# Building a Minibinder Against a Copper-Binding Protein

The target is a copper-binding protein from Pseudomonadota, or possibly one domain of it.

Target sequence: MKKILWLGLIGFLSMGLTGASVAQEPPVSATGVVQQVKPEQQKVKIDHDPIPALGWPAMSMYFRVKDKTVLEGVSPGDKVRFEMKKDAKGLAITRIEKAAK

Starting binder sequence: DEFREFKRLFRELIRAGIYEMKELLREIRERAERGSPEVRRIYRQLEMMYLFMRGNFGDDPDEEDIENFFRFYKMFVKRMERLLKLLKAQ

In silico complex, binder last:
């Protein structure tokens, strides 16, 4: 007599929401001159200035953007400031602003 | 055809390189996070290089993407070697 009933206890510790949130890293800012815009591929080619925070020299390369709205109003020849953040795929531009001439 | 096979092989090579970068960063993460400010800064730079390369050299790289991938991979290796020397010294 007496079978020990095995209860598969899925213990979800309820995560109390204490108002603490995961600290977000600040975005990485950079500057450069836009060379090509590919909205359908969600990427933009930028001749970027050195990015000291990342240890990158000046280079010309494509950057993935978060979504195509980031590219609204952006044209080849524009001098820009842009911000990059981490997402599930890696690193993406989340904002582009034209710089004053 | 031969061009499609060539591109497939390059995508596999890129994918393997990205995997190795991830594994190296994972292996040293705790040691680097406890390191000096310089160690932590270099580790973050390497992590950001990895994240950029992972997200930007994906499904259909053109010739310029491939060239930039290898340029970044060389930079990553050089910076990782520097980091490992600093970790050995602390």
């Amino acid at each position: 007599m007496k079978k020990i009933l095995w209860l598969g206890l899925i213990g979800f510790l309820s995560m109390g929401l204490t108002g603490a949130s995961v600290a977000q890293e600040p975005p990485v800012s950079a500057t450069g001159v836009v060379q090509q815009v590919k909205p359908e591929q969600q990427k933009v080619k930028i001749d970027h200035d050195p990015i000291p925070a990342l240890g990158w020299p000046a280079m010309s390369m494509y950057f993935r953007v978060k979504d195509k709205t980031v590219l609204e109003g952006v044209s080849p020849g524009d001098k820009v400031r842009f911000e990059m953040k981490k997402d599930a795929k890696g690193l993406a531009i989340t904002r582009i602003e034209k710089a004053a001439k | 055809d031969e061009f499609r096979e060539f591109k497939r092989l390059f995508r596999e090579l890129i994918r393997a390189g990205i995997y190795e970068m991830k594994e190296l960063l994972r292996e040293i993460r705790e040691r680097a996070e406890r390191g000096s400010p310089e160690v932590r800064r270099i580790y973050r730079q390497l992590e950001m290089m990895y994240l950029f390369m992972r997200g930007n050299f994906g499904d259909d790289p053109d010739e310029e993407d491939i060239e930039n991938f290898f340029r970044f991979y060389k930079m990553f290796v050089k910076r990782m070697e520097r980091l490992l020397k600093l970790l050995k010294a602390q």

Every structure and every binding effect described here was computed by a model; none was measured in the laboratory.

1. The first design carried four mutations, I18L, M48L, N68Q and R79F, and the set is computed to be favorable, so it became the new parent sequence. On helix 2, M48 had packed against the target's L54 and L91, and L48 kept only L54. On helix 3, N68 had only grazed the target's S60 and M61, whereas Q68 packed on M61 and hydrogen-bonded to the backbone of Y62. R79 had hydrogen-bonded to the backbone of the target's G55, and F79 packed on that glycine instead. Residue 18 had no steady target contact either way. The pose shifted, bringing the binder's M75 onto the target's M59. Glutamine's extra length probably helps it reach Y62, but the four mutations cannot be ranked separately.

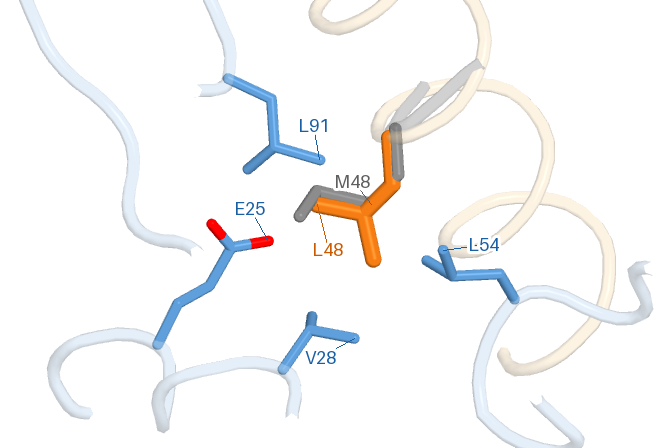
Close-up of M48L, with the old side chain in gray, the new one in orange and the target's E25, V28, L54 and L91 in blue. The close-ups each come from a single predicted structure, whose polar contacts are dashed; the text follows the consensus of the predictions, so the two can differ.

2. L51I and F79D came next, and the pair is computed to be unfavorable; the parent sequence stayed as it was. L51, on helix 2, had packed on the target's K86 and G90 and shared a backbone-to-backbone hydrogen bond with L91. I51 kept the packing but lost that bond. F79 had packed on the target's G55, while D79 made no steady contact. In a shifted pose, the binder's N56 also lost its hydrogen bond to the backbone of R64. A small, charged aspartate probably cannot replace the nonpolar surface of F79, though L51I may share the blame.

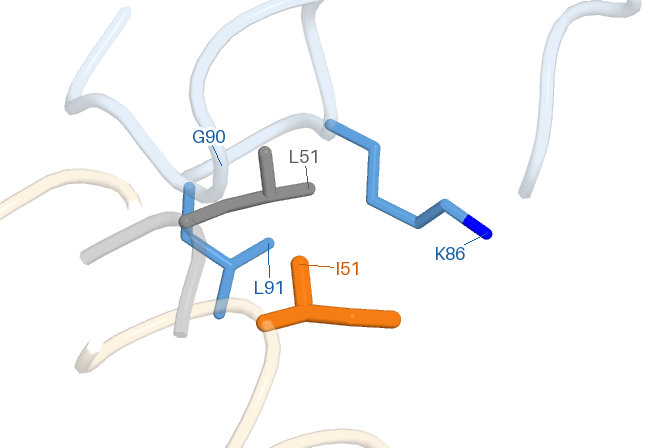
Close-up of L51I beside the target's K86, G90 and L91.

3. This design combined E30I, L51M, F52D and Q68M, and is computed to be strongly unfavorable, so none was kept. In the parent sequence, F52 on helix 2 packed on the target's W56, M61, F63 and L91, L51 held K86, G90 and L91, and Q68 held M61 and Y62. E30 touched nothing steadily. The model could not place the mutated binder reliably, so no new contacts can be read. A likely contributor is D52, which would put a negative charge among mostly nonpolar target side chains.

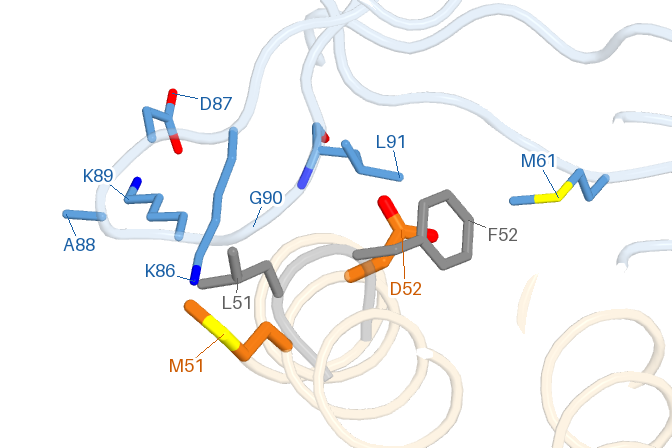
Close-up of L51M and F52D, with target residues including M61, K86, G90 and L91.

4. With R44M, L48M, E64S and F72W together, the design is computed to be strongly unfavorable, and the parent sequence was retained. R44 on helix 2 had formed a salt bridge with the target's E25, while M44 only brushed A53. E64 on helix 3 had paired with the target's K45 and packed on Y62, and S64 did neither. M48 packed on both L54 and L91, where L48 had touched L54 alone, and W72 kept F72's contacts with W56, M59 and M61. The pose moved as well. The uncharged M44 cannot pair with E25, which may be part of the cost.

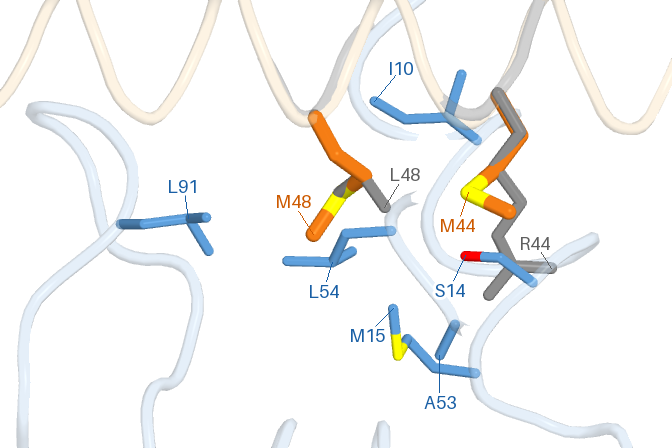
Close-up of L48M and R44M, with the old binder laid onto the new pose and target residues including A53, L54 and L91.

5. R34M and Q45L were tried together and are computed to be strongly unfavorable, so the parent sequence did not change. Residue 34, on helix 1, lacked a steady target contact before and after. On helix 2, Q45 had packed on the target's L54, and L45 packed on both L54 and G55. Elsewhere, the binder's E64 exchanged its salt bridge with K45 for one with K38, and Q68 added packing on Y62. These contacts do not explain so large a predicted loss.

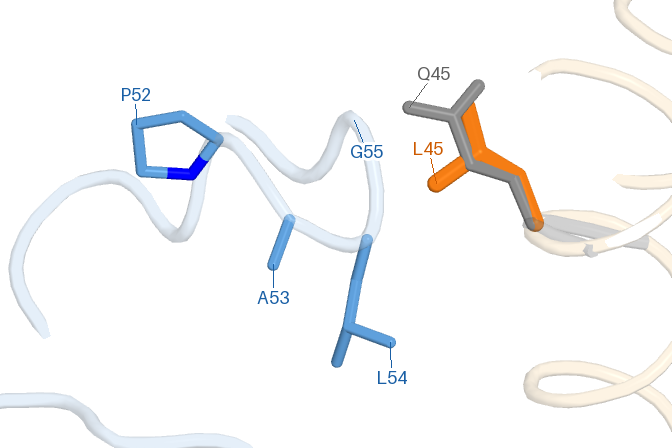
Close-up of Q45L near the target's P52, A53, L54 and G55.

6. The mutations Q68N and M75Y, both on helix 3, are computed to be unfavorable as a pair and were not carried forward. Q68 had packed on the target's M61 and hydrogen-bonded to the backbone of Y62; N68 made no steady contact. M75 had packed on W56 and M59, and Y75 touched both plus P57. The pose shifted, and the binder's L48 gained V28 and A53. Asparagine is shorter than glutamine, which probably explains the lost contacts at 68, although the effect of M75Y was not isolated.

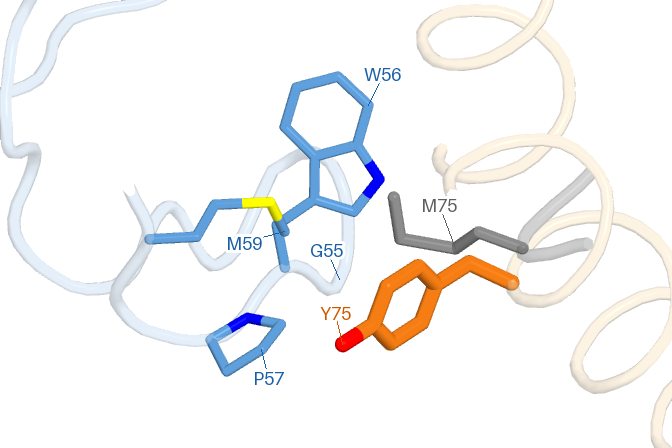
Close-up of M75Y with the target's G55, W56, P57 and M59.

7. R54F was paired with F79Y, and the result is computed to be strongly unfavorable; the parent sequence stood. R54, near the end of helix 2, had hydrogen-bonded to the backbone of the target's A88 and K89. F54 merely packed on K89. Y79 kept the packing on G55 and added a hydrogen bond to its backbone. Because a phenylalanine side chain cannot replace arginine's hydrogen bonds, R54F is the likelier source of the loss, but the two were not tested apart.

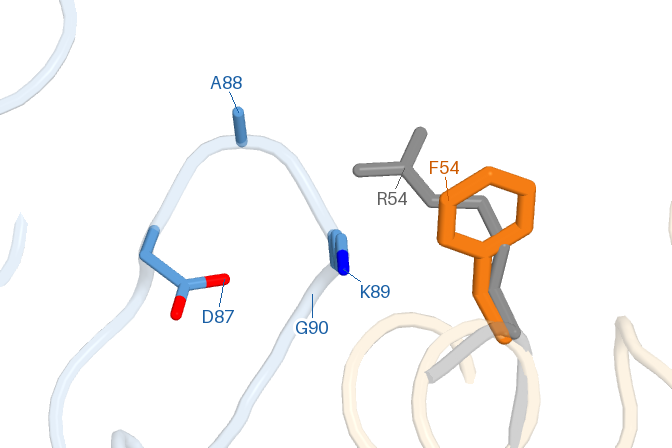
Close-up of R54F against the target's D87, A88, K89 and G90.

8. Four mutations, F52Q, R54E, Q68M and M75Q, made up this design, which is computed to be strongly unfavorable and was set aside. Of F52's four target partners, Q52 kept only W56. E54 lost R54's hydrogen bonds to the backbone of A88 and K89. M68 packed on S60 instead of holding M61 and Y62, and Q75 packed on P57 instead of W56 and M59. In the shifted pose, the binder's L48 traded L54 for K86, M49 gained W56, and L51 lost both K86 and its backbone bond with L91 while gaining K89. Replacing a large aromatic at 52 with a polar side chain probably weakened the nonpolar packing.

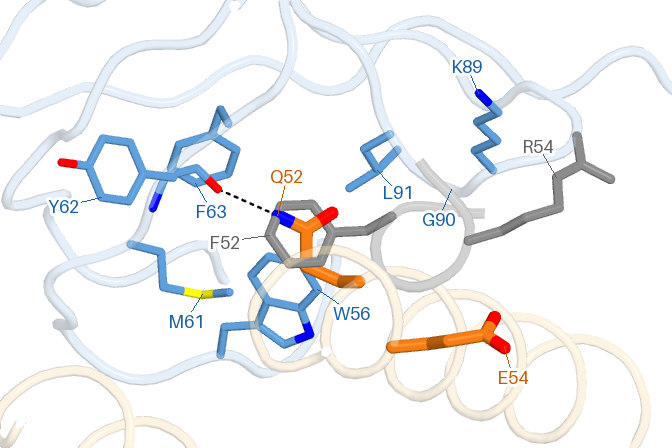
Close-up of F52Q and R54E, with target residues including W56, M61, F63, K89 and L91.

9. L48Y on helix 2 and R71Y on helix 3 are together computed to be neutral, so the parent sequence was kept. L48 had packed only on the target's L54. Y48 packed on V28, L54, K86 and L91 and hydrogen-bonded to E25. R71 had skimmed M59 and S60, while Y71 packed on M59. The pose shifted, and the contacts do not show why this broader contact brought no predicted gain.

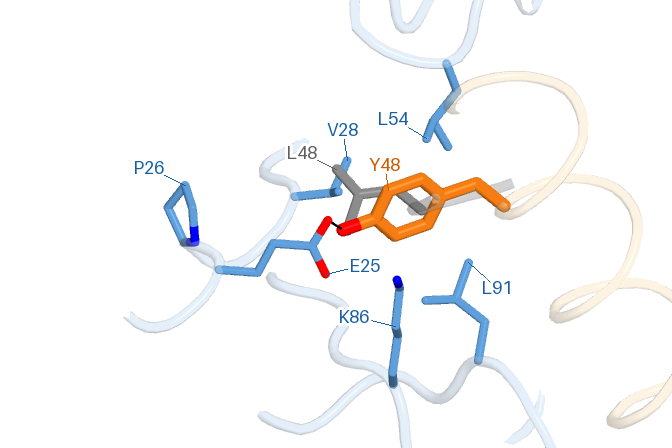
Close-up of L48Y near the target's E25, V28, L54, K86 and L91.

10. The next pair, N56D and E64R, is computed to be unfavorable, and neither mutation was adopted. N56, at the end of helix 2, had hydrogen-bonded to the backbone of the target's R64. At D56, the binder's own backbone bonded to K43 instead. E64 had formed a salt bridge with K45 and packed on Y62. R64 of the binder kept that packing and added a hydrogen bond to Y62, but sat near the target's K38 and K45. Repulsion between these positive charges is a plausible reason, with N56D not ruled out.

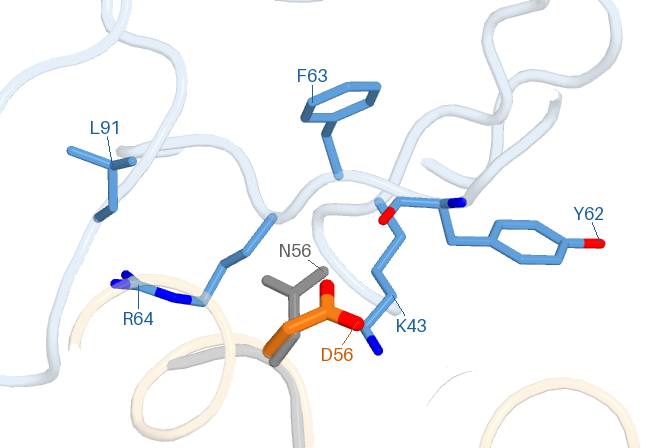
Close-up of N56D and the target's K43, Y62, F63, R64 and L91.

11. A design with R34W and M49Q is computed to be neutral, leaving the parent sequence in place. Residue 34 again had no steady target contact. M49, on helix 2, had only skimmed the target's W56, while Q49 packed on L54 and W56 and hydrogen-bonded to the backbone of L54. The binder's L48 also gained V28 and A53, and R54 gained packing on K89. Why these additions made no predicted difference is not evident from the contacts.

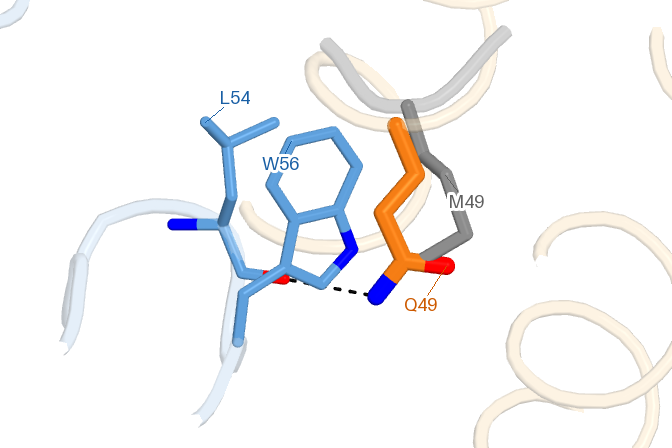
Close-up of M49Q beside the target's L54 and W56.

12. E30R, D65V, F72Y and M75W were introduced together and are computed to be unfavorable, so the parent sequence remained. Residue 30 made no steady contact. On helix 3, D65 had formed a salt bridge with the target's K43, and V65 packed on Y62 instead. Y72 preserved all three of F72's contacts, while W75 kept W56, lost M59 and gained P57. The pose shifted: the binder's L48 gained V28 and A53, M49 gained L54, and E64 lost its salt bridge with K45. Uncharged valine cannot pair with K43, which may account for some of the loss.

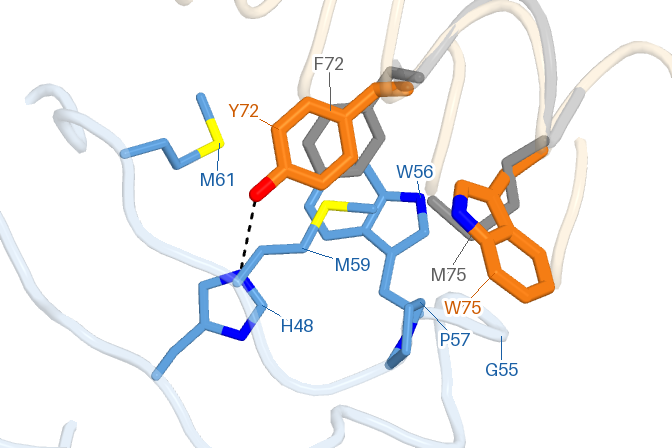
Close-up of F72Y and M75W, with the old binder laid onto the new pose and target residues including W56, P57, M59 and M61.

13. E30Q, R34S, L51R and R54M formed the next design, computed to be unfavorable and not retained. Residues 30 and 34 stayed without steady contacts. R51 kept L51's packing and backbone bond and added a hydrogen bond to the backbone of the target's D87, but lay close to the like-charged K86. M54 only grazed A88, K89 and G90. As the pose shifted, the binder's E47 formed a salt bridge with K86 and L48 packed on it, while Q68 lost M61 and Y62. Methionine lacks arginine's charged, hydrogen-bonding group, a likely weakness at 54.

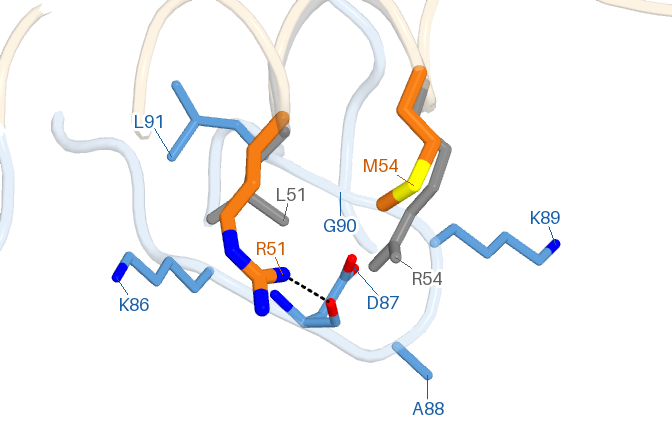
Close-up of L51R and R54M, with target residues including K86, D87, A88, K89 and L91.

14. R11K and F72L are computed to be favorable together, and both entered the new parent sequence. Residue 11, on helix 1, had no steady target contact before or after. On helix 3, F72 had packed on the target's W56, M59 and M61; L72 kept W56 and M61. The pose shifted, with the binder's Q45 gaining G55 and L48 gaining V28 and A53. Leucine is smaller but still nonpolar, which probably suits W56 and M61, though neither mutation was tested alone.

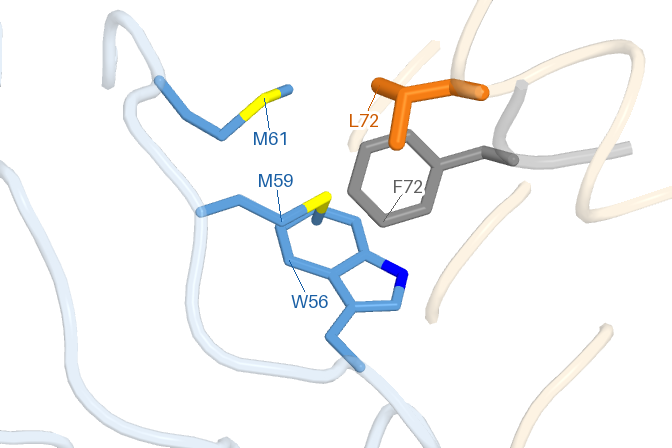
Close-up of F72L with the target's W56, M59 and M61.

15. On this new parent sequence, R29H, E33Y, E64K and L72R are computed to be unfavorable as a group, and none was kept. Residues 29 and 33 had no steady contacts. E64 had paired with the target's K38 and K45 and both bonded to and packed on Y62, whereas K64 sat near the like-charged K38. R72 packed on W56, M59 and M61 and hydrogen-bonded to the backbone of S60. The pose shifted; the binder's N56 gained a bond to the backbone of Y62, but M49 lost W56, D62 lost its salt bridge with K43, and Q68 lost its bond to Y62. Charge repulsion at K64 may have contributed.

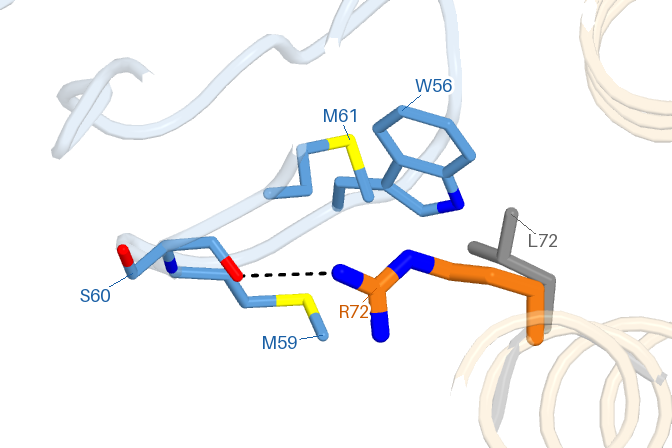
Close-up of L72R and the target's W56, M59, S60 and M61.

16. E2I and N56E are computed to be neutral, so the parent sequence was unchanged. Residue 2 made no steady contact in either form. N56 had hydrogen-bonded to the backbone of the target's R64, and E56 had no steady contact at all. The simplest inference is that this one bond contributed little.

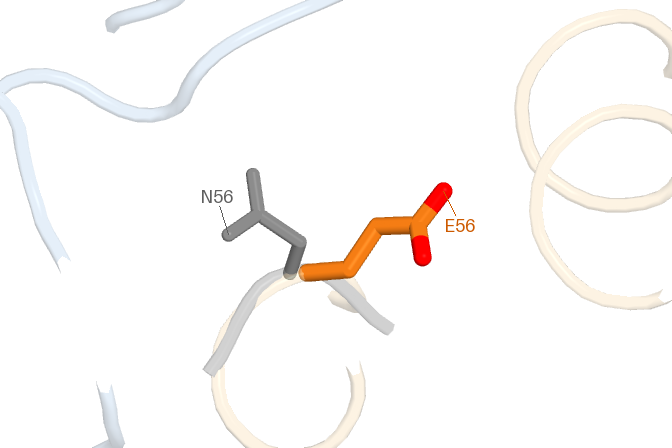
Close-up of N56E, with the old binder laid onto the new pose and no target residue close enough to be drawn.

17. Q45D, L72I, M75L and F79Y were combined, and the design is computed to be strongly unfavorable; the parent sequence was retained. Q45 had hydrogen-bonded to the backbone of the target's P52 and packed on L54 and G55, while D45 kept only L54. I72 gained M59, L75 gained P57, and Y79 added a hydrogen bond to the backbone of G55. In the shifted pose, the binder's L48 lost V28 and A53, and D62 lost its salt bridge with K43. Aspartate's shorter side chain may explain the losses at 45, but not necessarily the whole outcome.

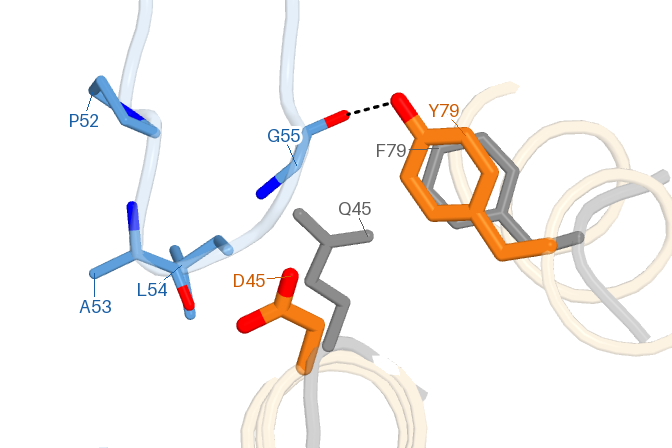
Close-up of Q45D and F79Y around the target's P52, A53, L54 and G55.

18. M49L and N56Y, both on helix 2, are computed to be favorable as a pair and became part of the parent sequence. L49 kept M49's packing on the target's W56. Y56 gave up N56's bond to the backbone of R64, but hydrogen-bonded to K43 and packed on K43, Y62, F63 and R64. Meanwhile, the binder's Q45 lost G55, and L48 lost V28 and A53. Tyrosine's larger aromatic side chain probably offers more contact surface, though M49L may also have helped.

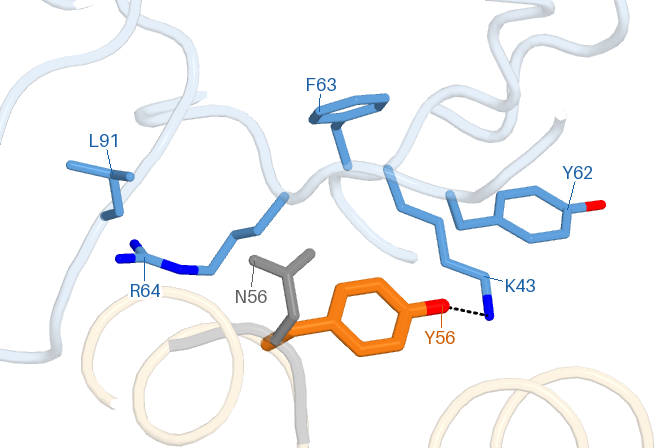
Close-up of N56Y with the target's K43, Y62, F63, R64 and L91.

19. L51T and E64K are computed to be neutral together, and the parent sequence was not altered. T51 kept L51's contacts with the target's K86 and G90 and its backbone bond with L91, and added packing on L91. K64 lost all of E64's contacts with K38, K45 and Y62. The pose shifted, the binder's D62 lost its salt bridge with K43, and Q68 lost M61. The contacts do not explain why these losses carried no predicted cost.

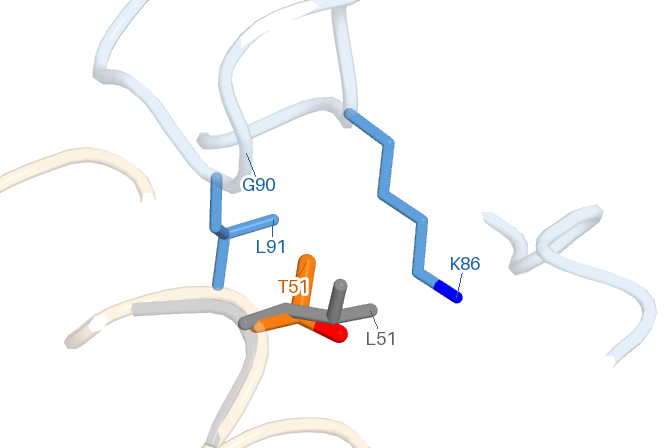
Close-up of L51T, with the old binder laid onto the new pose and the target's K86, G90 and L91.

The best design overall is the one that added M49L and N56Y to the earlier favorable mutations. It is computed to be far more favorable than the starting sequence, with a confidently predicted interface.

Final binder sequence: DEFREFKRLFKELIRAGLYEMKELLREIRERAERGSPEVRRIYRQLELLYLFMRGYFGDDPDEEDIEQFFRLYKMFVKFMERLLKLLKAQ

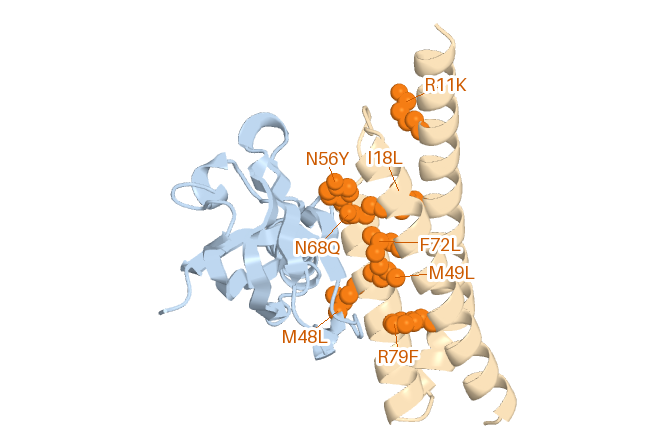
The whole final complex, with the target in pale blue, the binder in pale orange and the side chains that differ from the start as orange spheres.

The predictions favor a binder that covers this target's nonpolar patch with helices 2 and 3 and surrounds it with matched polar contacts. Position 52 appears to need a large aromatic: F52 meets W56, M61, F63 and L91, and both polar replacements occurred in strongly unfavorable designs. Position 72 favors leucine, while M75 was never improved upon. Position 54 calls for arginine, which reaches the backbone of A88 and K89; phenylalanine, glutamate and methionine all appeared in unfavorable designs.

At 56, tyrosine is favored for its contacts with K43 and its neighbors. At 68, glutamine suits M61 and Y62 better than the shorter asparagine or the nonpolar methionine. Q45 is also best left alone, since leucine and aspartate both came with large predicted losses. F79 packs on G55, and neither aspartate nor tyrosine improved on it. Positions 48, 49 and 51 look more forgiving, as tyrosine, glutamine and threonine, respectively, appeared there in neutral designs.

Charge should complement the target: R44 faces E25, while D62, E64 and D65 face K38, K43 and K45. Arginine at 64 is best avoided, although the neutral design with E64K shows that this acid is not strictly required. Most of these mutations were tested in combination, so the advice for any single position remains provisional.